# An antibody Fv against a Rho termination factor-like domain

## The starting design

The starting design is an antibody Fv that sits on a helix and its flanking loops near the C-terminus of the target, a Rho termination factor-like N-terminal domain-containing protein from Bacillota. All structures and outcomes here are computed predictions, with nothing measured by experiment.

Target: MMILMNKTARVIFAGEYRLVPEVPQEVEADKDAFLKLYPRIKSLIDKGDIHIISGEEAKKAAEALEDMTVEHLKEYAAQKGIEIPNGLKKADILDLIKAAEADE

Starting design: VH: QVQLVESGGGVVQPGRSLRLSCAASGFNIKNNVFHWVRQTTGKGLEWVAIILSDPVIKYYADSVKGRLTISRDNSKNTLYLQMNSLRVEDTALYYCARVYRQGKMIRLVLGIWGQGTMVTVSS VL: DIQMTQSPSTLSASVGDRVTITCRASQSIYNNLAWYQQKPGKAPNLLIYKGSNLESGVPSRFSGSGSGTEFTLTISSLQPDDFATYYCQQSNSLPTFGQGTRVEIK

Structure prediction before any mutation:
Amino acid sequence: MMILMNKTARVIFAGEYRLVPEVPQEVEADKDAFLKLYPRIKSLIDKGDIHIISGEEAKKAAEALEDMTVEHLKEYAAQKGIEIPNGLKKADILDLIKAAEADE
Amino acid sequence: QVQLVESGGGVVQPGRSLRLSCAASGFNIKNNVFHWVRQTTGKGLEWVAIILSDPVIKYYADSVKGRLTISRDNSKNTLYLQMNSLRVEDTALYYCARVYRQGKMIRLVLGIWGQGTMVTVSS
Amino acid sequence: DIQMTQSPSTLSASVGDRVTITCRASQSIYNNLAWYQQKPGKAPNLLIYKGSNLESGVPSRFSGSGSGTEFTLTISSLQPDDFATYYCQQSNSLPTFGQGTRVEIK
Repeated sequence: MMILMNKTARVIFAGEYRLVPEVPQEVEADKDAFLKLYPRIKSLIDKGDIHIISGEEAKKAAEALEDMTVEHLKEYAAQKGIEIPNGLKKADILDLIKAAEADE
Repeated sequence: QVQLVESGGGVVQPGRSLRLSCAASGFNIKNNVFHWVRQTTGKGLEWVAIILSDPVIKYYADSVKGRLTISRDNSKNTLYLQMNSLRVEDTALYYCARVYRQGKMIRLVLGIWGQGTMVTVSS
Repeated sequence: DIQMTQSPSTLSASVGDRVTITCRASQSIYNNLAWYQQKPGKAPNLLIYKGSNLESGVPSRFSGSGSGTEFTLTISSLQPDDFATYYCQQSNSLPTFGQGTRVEIK
């Protein structure tokens, strides 16, 4: 298992994974096997456009949800299967995402 | 078993107030989203209000703004609808309903409904 | 404000009939539509979400289709248990419902 972070301003597709800018994405695959299968992703990592990050770095990046645009928050929610009704304010979208990700 | 049970309905005169309760069992209301929806023979189902996990985040249908207030008390596992300045047009069967959730997934549909509580506003 | 219009308002049918109910939205809701079934004295039950996805436990004779502004609920072979009122609901924004379609025995 590895965690990827897109450091560009654009969404990057890594196989079946959608890498939203500055959002940690867990990849359920062996690192070496995944990068052999997707050499473009390896190239982007070597260039610094995608970072492989630690669990601690991922936690800190997730705490930055408040800094995302509404567009990026909606993309983040879609990646997580969290439906957001149109017309909500940013603060309300954040509340919905945080509630969905909270333990029950 | 997951369940919602509404109570507090009754017959009241126009201009009076009533408070509806929606008691949840089998799950914790914390971190869940709820609606009130009302039903009449003439109009069918009509959305009334939504409350998010943060109890200050609420939205209302135009027809009830300023008169009806949705709230929640997580410690009692209960949702409320405070109904003030009631009108004949508010006569309806009132349901509470939970937005569908499966783990961390949320769908904007109403998966769990209560049985409803009847409010009749007449002279 | 997204208005939802169902047709017909009432439908008479016999057991075994193919039944079609239409729901139209005043603006595009993409595939953000749900269908509910309601029997007298009972709360609505979710049948279909996201236009065409069958909720767990719903018989396969129910299907949903459509996108954008026009959606259809189909019952391929009406059963005695299917005499009920059906509602569509848009989930694109804060919810609005169609006025309902009552399916009754012919």

Binder residues are marked HC (heavy chain) or LC (light chain) and numbered sequentially along each chain.

In CDR-H3, HC I106 pairs its backbone with target G81 and E83, while HC R101 reaches the end of the helix around target A100. CDR-H2 faces the acidic target residues D92 and D95, and LC N92 hydrogen-bonds to target N86. Each variant makes one edit to the template, meaning the best design so far.

## CDR-H2 and the acidic helix face

What happens when HC P55N replaces a CDR-H2 proline with asparagine?

Prediction: HC P55N is far inferior by the score and is dropped. Neither residue keeps a steady contact with the target, and HC S53 even gains a hydrogen bond to target D95, so the contacts do not explain the loss. Proline restricts its backbone and may be holding the loop in shape.

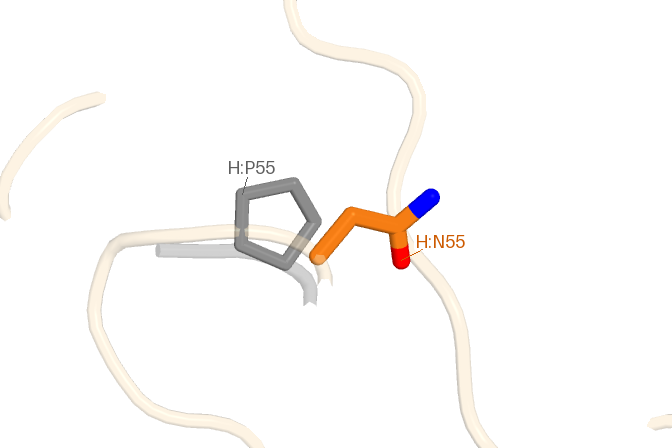
HC P55N, with no target residue near enough to draw; close-ups show the old side chain in gray, the new in orange and target residues in blue. Throughout, dashed lines are the polar contacts of just the one model drawn; the text goes by what most predictions agree on, which may be fewer bonds.

How does an aromatic ring fare in place of aspartate in HC D54F?

Prediction: With HC D54F the modelled interface deteriorates sharply, and the template stands. The aspartate's backbone hydrogen-bonds to target D95, although their negative charges lie close together. Phenylalanine removes that repulsion, yet the model cannot place the variant reliably. The loop may depend on a small polar residue here.

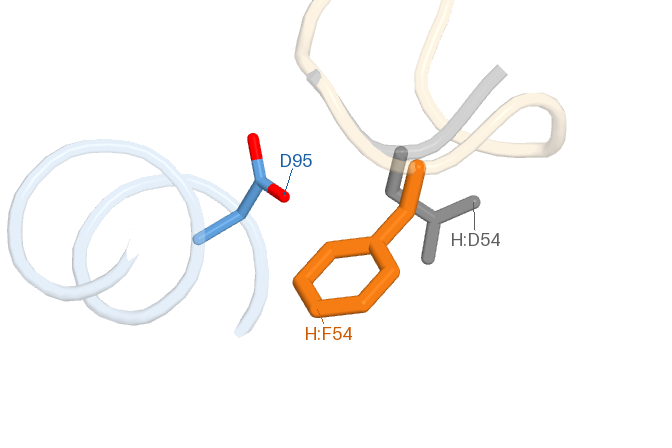
HC D54F beside target D95.

What does the smaller, polar side chain of HC I57S do?

Prediction: HC I57S makes the modelled interaction stronger, and this variant becomes the template. Isoleucine lies against target D92 and D95, whereas serine hydrogen-bonds to target D92. Elsewhere, HC Y59 gains a hydrogen bond to the backbone of target K89, and LC N92 loses one to target N86. A hydroxyl probably suits this acidic patch better than a hydrocarbon does.

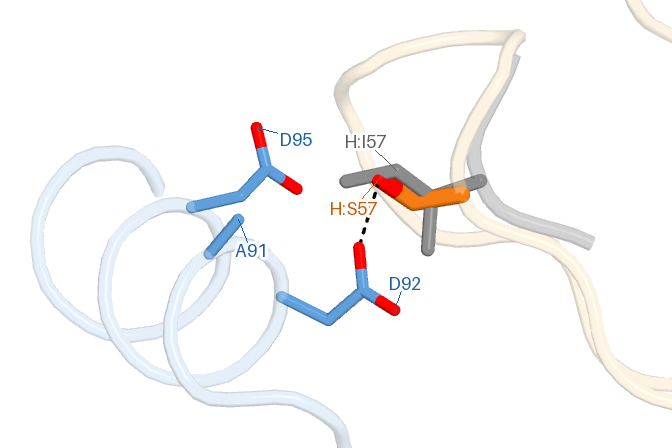
HC I57S with target A91, D92 and D95.

How does HC P55N behave in a template that carries HC S57?

Prediction: The HC P55N variant is much less likely to bind, by the model, and is set aside. The proline still has no lasting target contact, but without it no dependable binding arrangement emerges. This again suggests a role in loop shape.

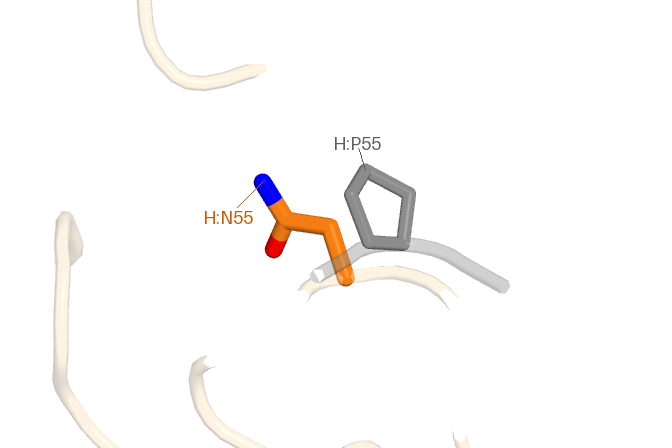
HC P55N laid onto the earlier design's pose, with no target residue near enough to draw.

## The light chain and CDR-H3

What follows from trimming a CDR-L1 side chain with LC I29V?

Prediction: LC I29V is predicted to be tolerated, scoring about the same, so the template keeps isoleucine. Neither residue engages the target steadily. Both are branched and hydrophobic, and valine probably fills the same role within the antibody.

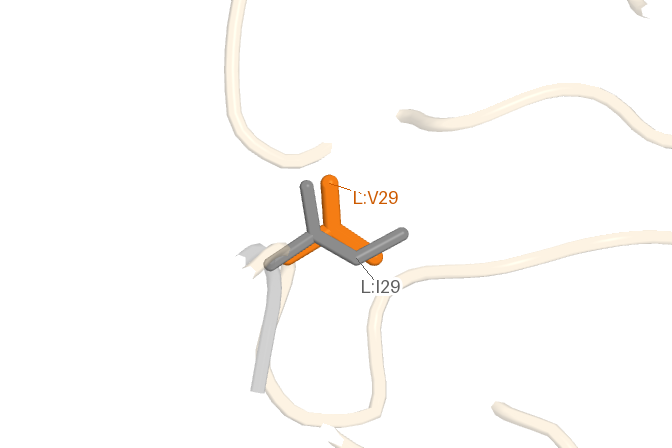
LC I29V, with no target residue close enough to show.

How does the interface respond to a positive charge in CDR-L3 from LC L94R?

Prediction: LC L94R leaves the modelled interaction much weaker and is not kept. Leucine grazes target P85, N86 and L88, while arginine finds no steady partner. A new salt bridge between HC R107 and target E83 does not compensate. Leucine's size and nonpolar surface may matter more than its light contacts suggest.

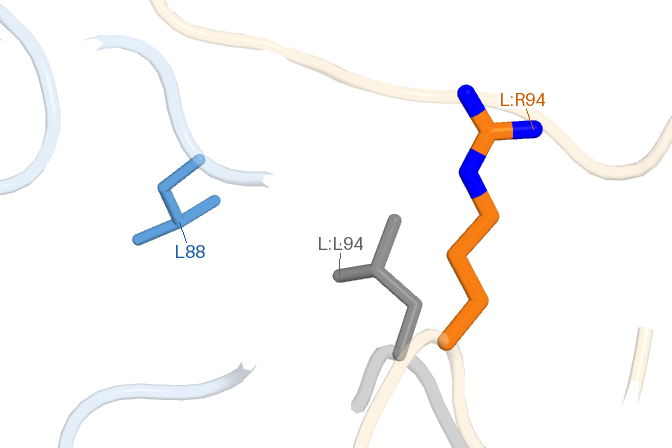
LC L94R near target L88.

What is the effect of exchanging methionine for histidine in CDR-H3 with HC M105H?

Prediction: HC M105H is about level by the score, and the template is unchanged. In this template methionine only brushes target G81, and histidine makes similarly faint contact with target K80 and G81. This side chain appears to contribute little.

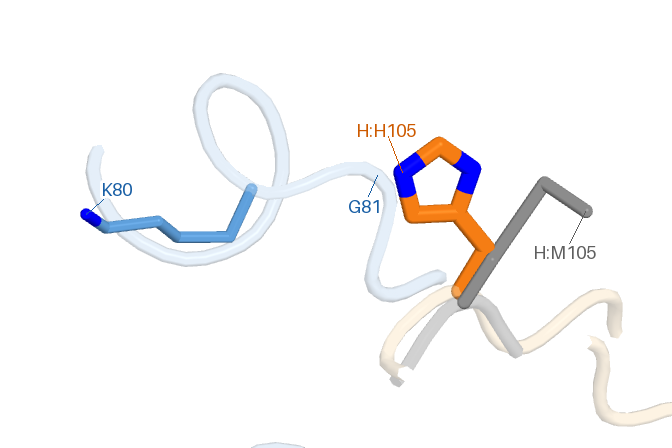
HC M105H with target K80 and G81.

What happens when LC L94W puts a large aromatic side chain in CDR-L3?

Prediction: LC L94W is predicted to be severely damaging, so leucine stays. The light contact with target P85, N86 and L88 gives way to a complex whose arrangement is uncertain. Since arginine and tryptophan differ in chemistry but are both larger than leucine, limited room is a plausible explanation.

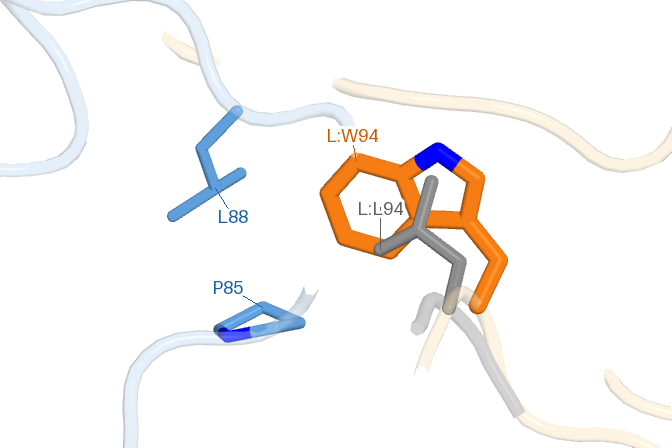
LC L94W with target P85 and L88.

## CDR-H2 along the target helix

How does a hydroxyl fare in place of a hydrophobic side chain in HC L52S?

Prediction: By the model, HC L52S makes binding far less likely, and it is discarded. Leucine rests against target D92, and with serine the model finds no convincing placement. Although serine helps at HC 57 beside the same aspartate, this position seems to need leucine's bulk.

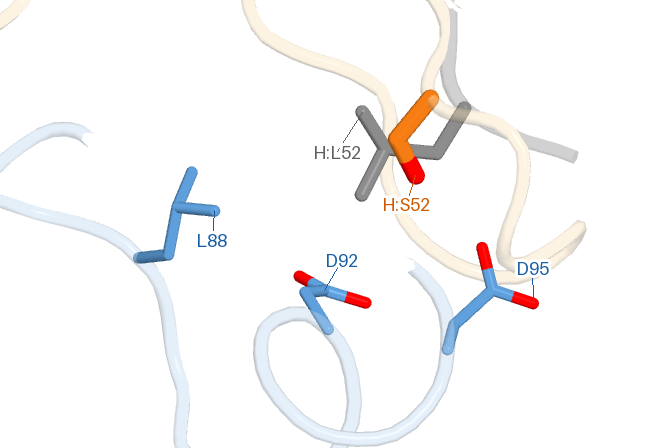
HC L52S laid onto the earlier design's pose, with target L88, D92 and D95.

What does adding a ring with HC S53F do?

Prediction: The modelled interface deteriorates greatly with HC S53F, and the template stands. Serine's backbone hydrogen-bonds to target D95, whereas phenylalanine instead presses on target L96 and A99. Meanwhile HC N31 loses its packing against target A99, HC K104 against target A100, and HC I106 against target L96. The rigid ring probably makes its contacts by displacing its neighbours.

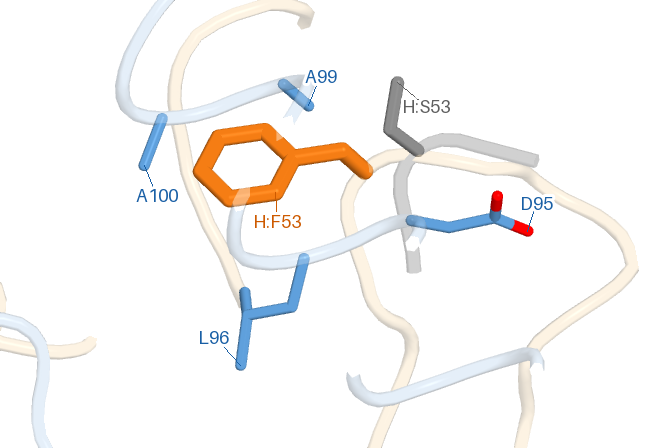
HC S53F with target D95, L96, A99 and A100.

What does adding a long, charged side chain with HC S53K do?

Prediction: The modelled interface improves with HC S53K, which joins HC I57S in the template. Lysine keeps the backbone hydrogen bond to target D95 and takes over packing against target A99 from HC N31. Its flexible chain may fit where a ring cannot. Positive charge could also suit the acidic surroundings, though no salt bridge appears.

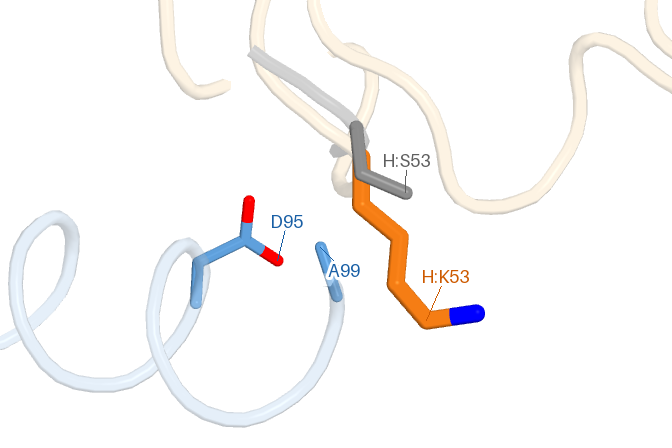
HC S53K with target D95 and A99.

What comes of lengthening an acidic side chain by one carbon in HC D54E?

Prediction: HC D54E is far inferior by the score and is not adopted. Glutamate loses aspartate's backbone hydrogen bond to target D95 and holds no steady contact. Its neighbours also change partners: HC L52 moves from target D92 to L96, and HC S57 gains a hydrogen bond to target D95. HC K53 now lies against target D95, giving up its backbone bond there and its contact with target A99. Extra length alone seems enough to shift the loop.

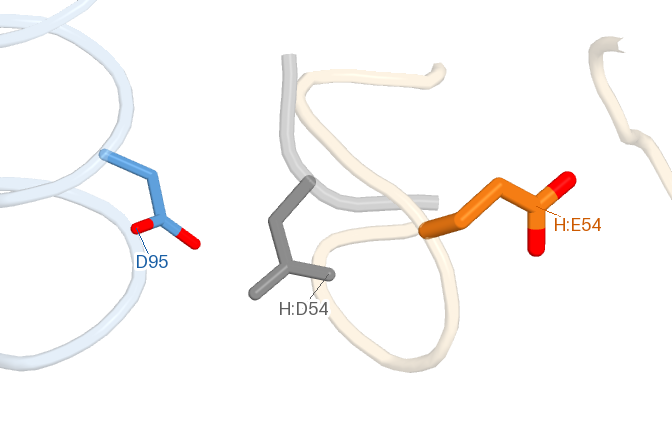
HC D54E beside target D95.

## CDR-H3 at the end of the helix

How does the design respond when HC R101P exchanges arginine for proline?

Prediction: HC R101P is predicted to be highly damaging, and arginine is retained. Arginine hydrogen-bonds to the backbone of target A99, A100 and A102 and lies against target A100 and E104. The proline variant cannot be positioned with confidence. A helix's C-terminal end exposes carbonyls that suit arginine's donors; proline offers no donor and may also distort the loop.

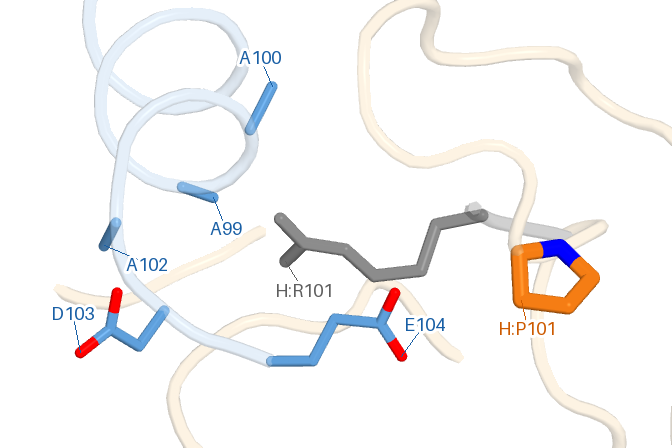
HC R101P laid onto the earlier design's pose, with target A99, A100, A102, D103 and E104.

What happens when HC K104G removes a side chain altogether?

Prediction: HC K104G leaves the modelled interaction about as strong as before, and the template keeps lysine. Lysine rests on target A100 and E101, while glycine only skims target K80, I82 and A100. Lysine's packing therefore seems dispensable.

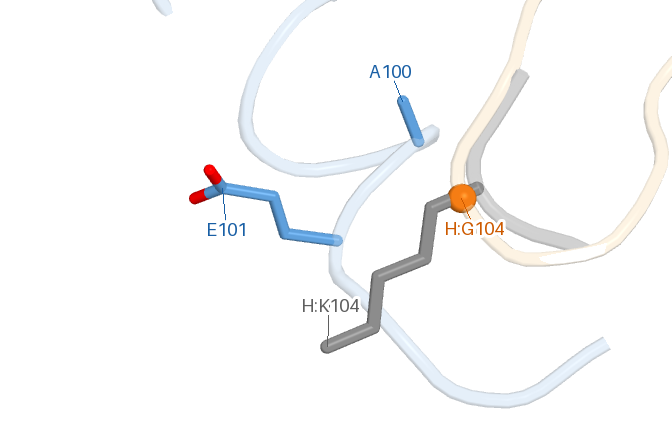
HC K104G with target A100 and E101.

## CDR-L3 and CDR-H2

How does a longer polar side chain fare in CDR-L3 with LC S93Q?

Prediction: The LC S93Q variant is inferior by the score and is dropped. Serine and glutamine both sit against target N86, so the contacts leave the difference unexplained.

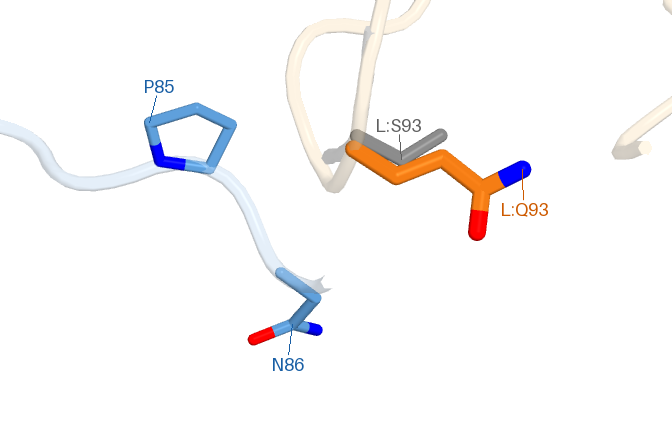
LC S93Q with target P85 and N86.

What follows when HC D54L trades aspartate for a nonpolar residue of similar shape?

Prediction: With HC D54L the modelled interaction gets weaker, so aspartate remains. Leucine preserves the backbone hydrogen bond to target D95, adds packing there and removes the like charge. The loss is smaller than with phenylalanine or glutamate, perhaps because leucine mimics aspartate's branching while lacking a polar group that supports the loop.

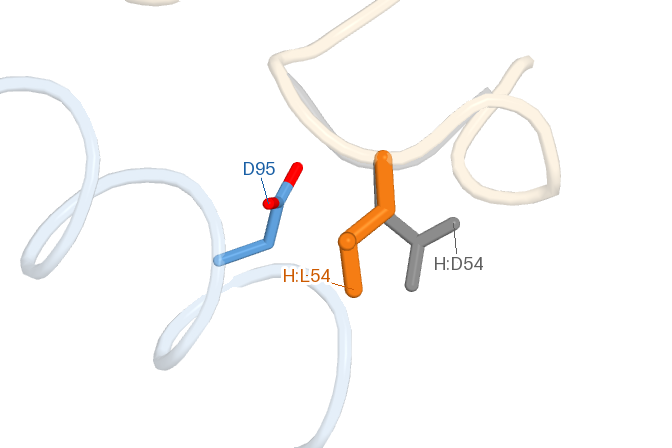
HC D54L beside target D95.

What does HC P55N do alongside both HC K53 and HC S57?

Prediction: HC P55N makes binding much less likely, by the model, and is left out. Proline has no steady target contact here either, yet the asparagine variant has no reliable placement. The same result on three templates supports a structural role.

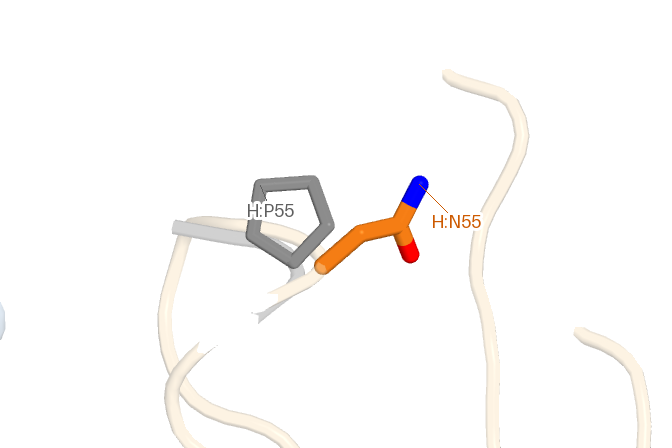
HC P55N overlaid on the earlier design's pose, with no target residue close enough to show.

What is the effect of constraining the CDR-L3 backbone with LC S93P?

Prediction: LC S93P causes a steep deterioration of the modelled interface, and the template stands. Serine lies against target N86, but with proline the model settles on no trustworthy arrangement. Proline may bend the backbone that neighbouring LC N92 uses to pair with target N86.

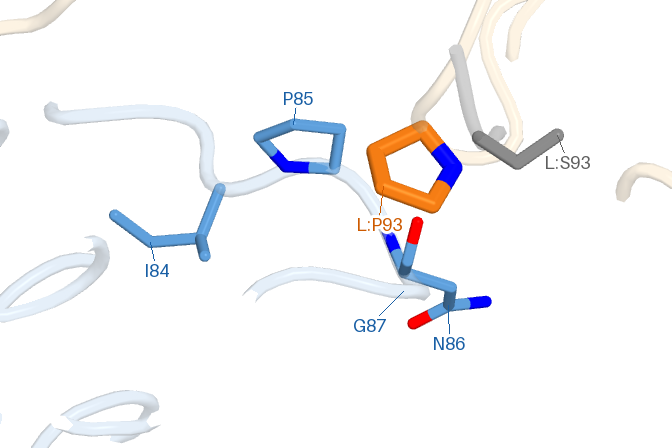
LC S93P laid onto the earlier design's pose, with target I84, P85, N86 and G87.

## The whole interface

The best design carries HC I57S and HC S53K. It is superior to the starting design by the score, and its interface is predicted with moderate confidence.

Final design: VH: QVQLVESGGGVVQPGRSLRLSCAASGFNIKNNVFHWVRQTTGKGLEWVAIILKDPVSKYYADSVKGRLTISRDNSKNTLYLQMNSLRVEDTALYYCARVYRQGKMIRLVLGIWGQGTMVTVSS VL: DIQMTQSPSTLSASVGDRVTITCRASQSIYNNLAWYQQKPGKAPNLLIYKGSNLESGVPSRFSGSGSGTEFTLTISSLQPDDFATYYCQQSNSLPTFGQGTRVEIK

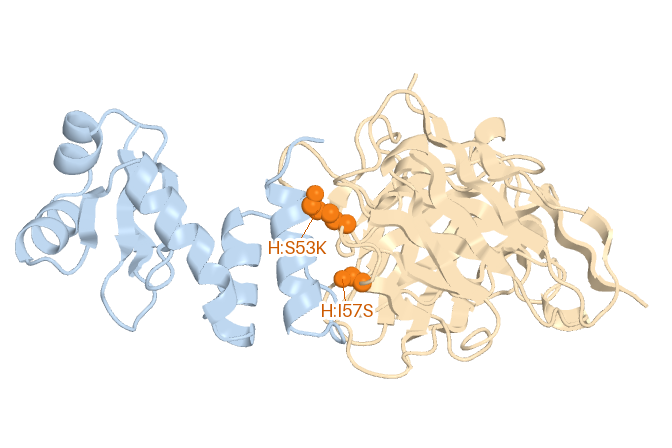
The final complex, with the target in pale blue, the binder in pale orange and the side chains from HC S53K and HC I57S as orange spheres.

The predictions favor a binder that follows the target's loop through backbone hydrogen bonds, from HC I106 to target G81 and E83, HC L108 to target E83, and LC N92 to target N86. Hydrophobic HC I106 also covers target I82, L96 and A100, while HC Y59 meets target L88, K89 and D92. These binder positions are unedited, so their importance is inferred from contacts alone.

Along the helix, the model favors arginine's hydrogen-bond donors at HC 101, a small hydroxyl at HC 57, flexible lysine at HC 53 and leucine's bulk at HC 52. It prefers to keep HC D54 despite the nearby like charge, and HC P55 and LC L94 despite little or no target contact. LC 29, HC 104 and HC 105 each tolerate the one edit tried, without gain.

The predictions argue against an aromatic ring at HC 53, larger side chains at HC 54, LC 93 or LC 94, and new prolines at HC 101 or LC 93. They favor added contacts that leave the backbone hydrogen bonds and most of the neighbouring packing in place.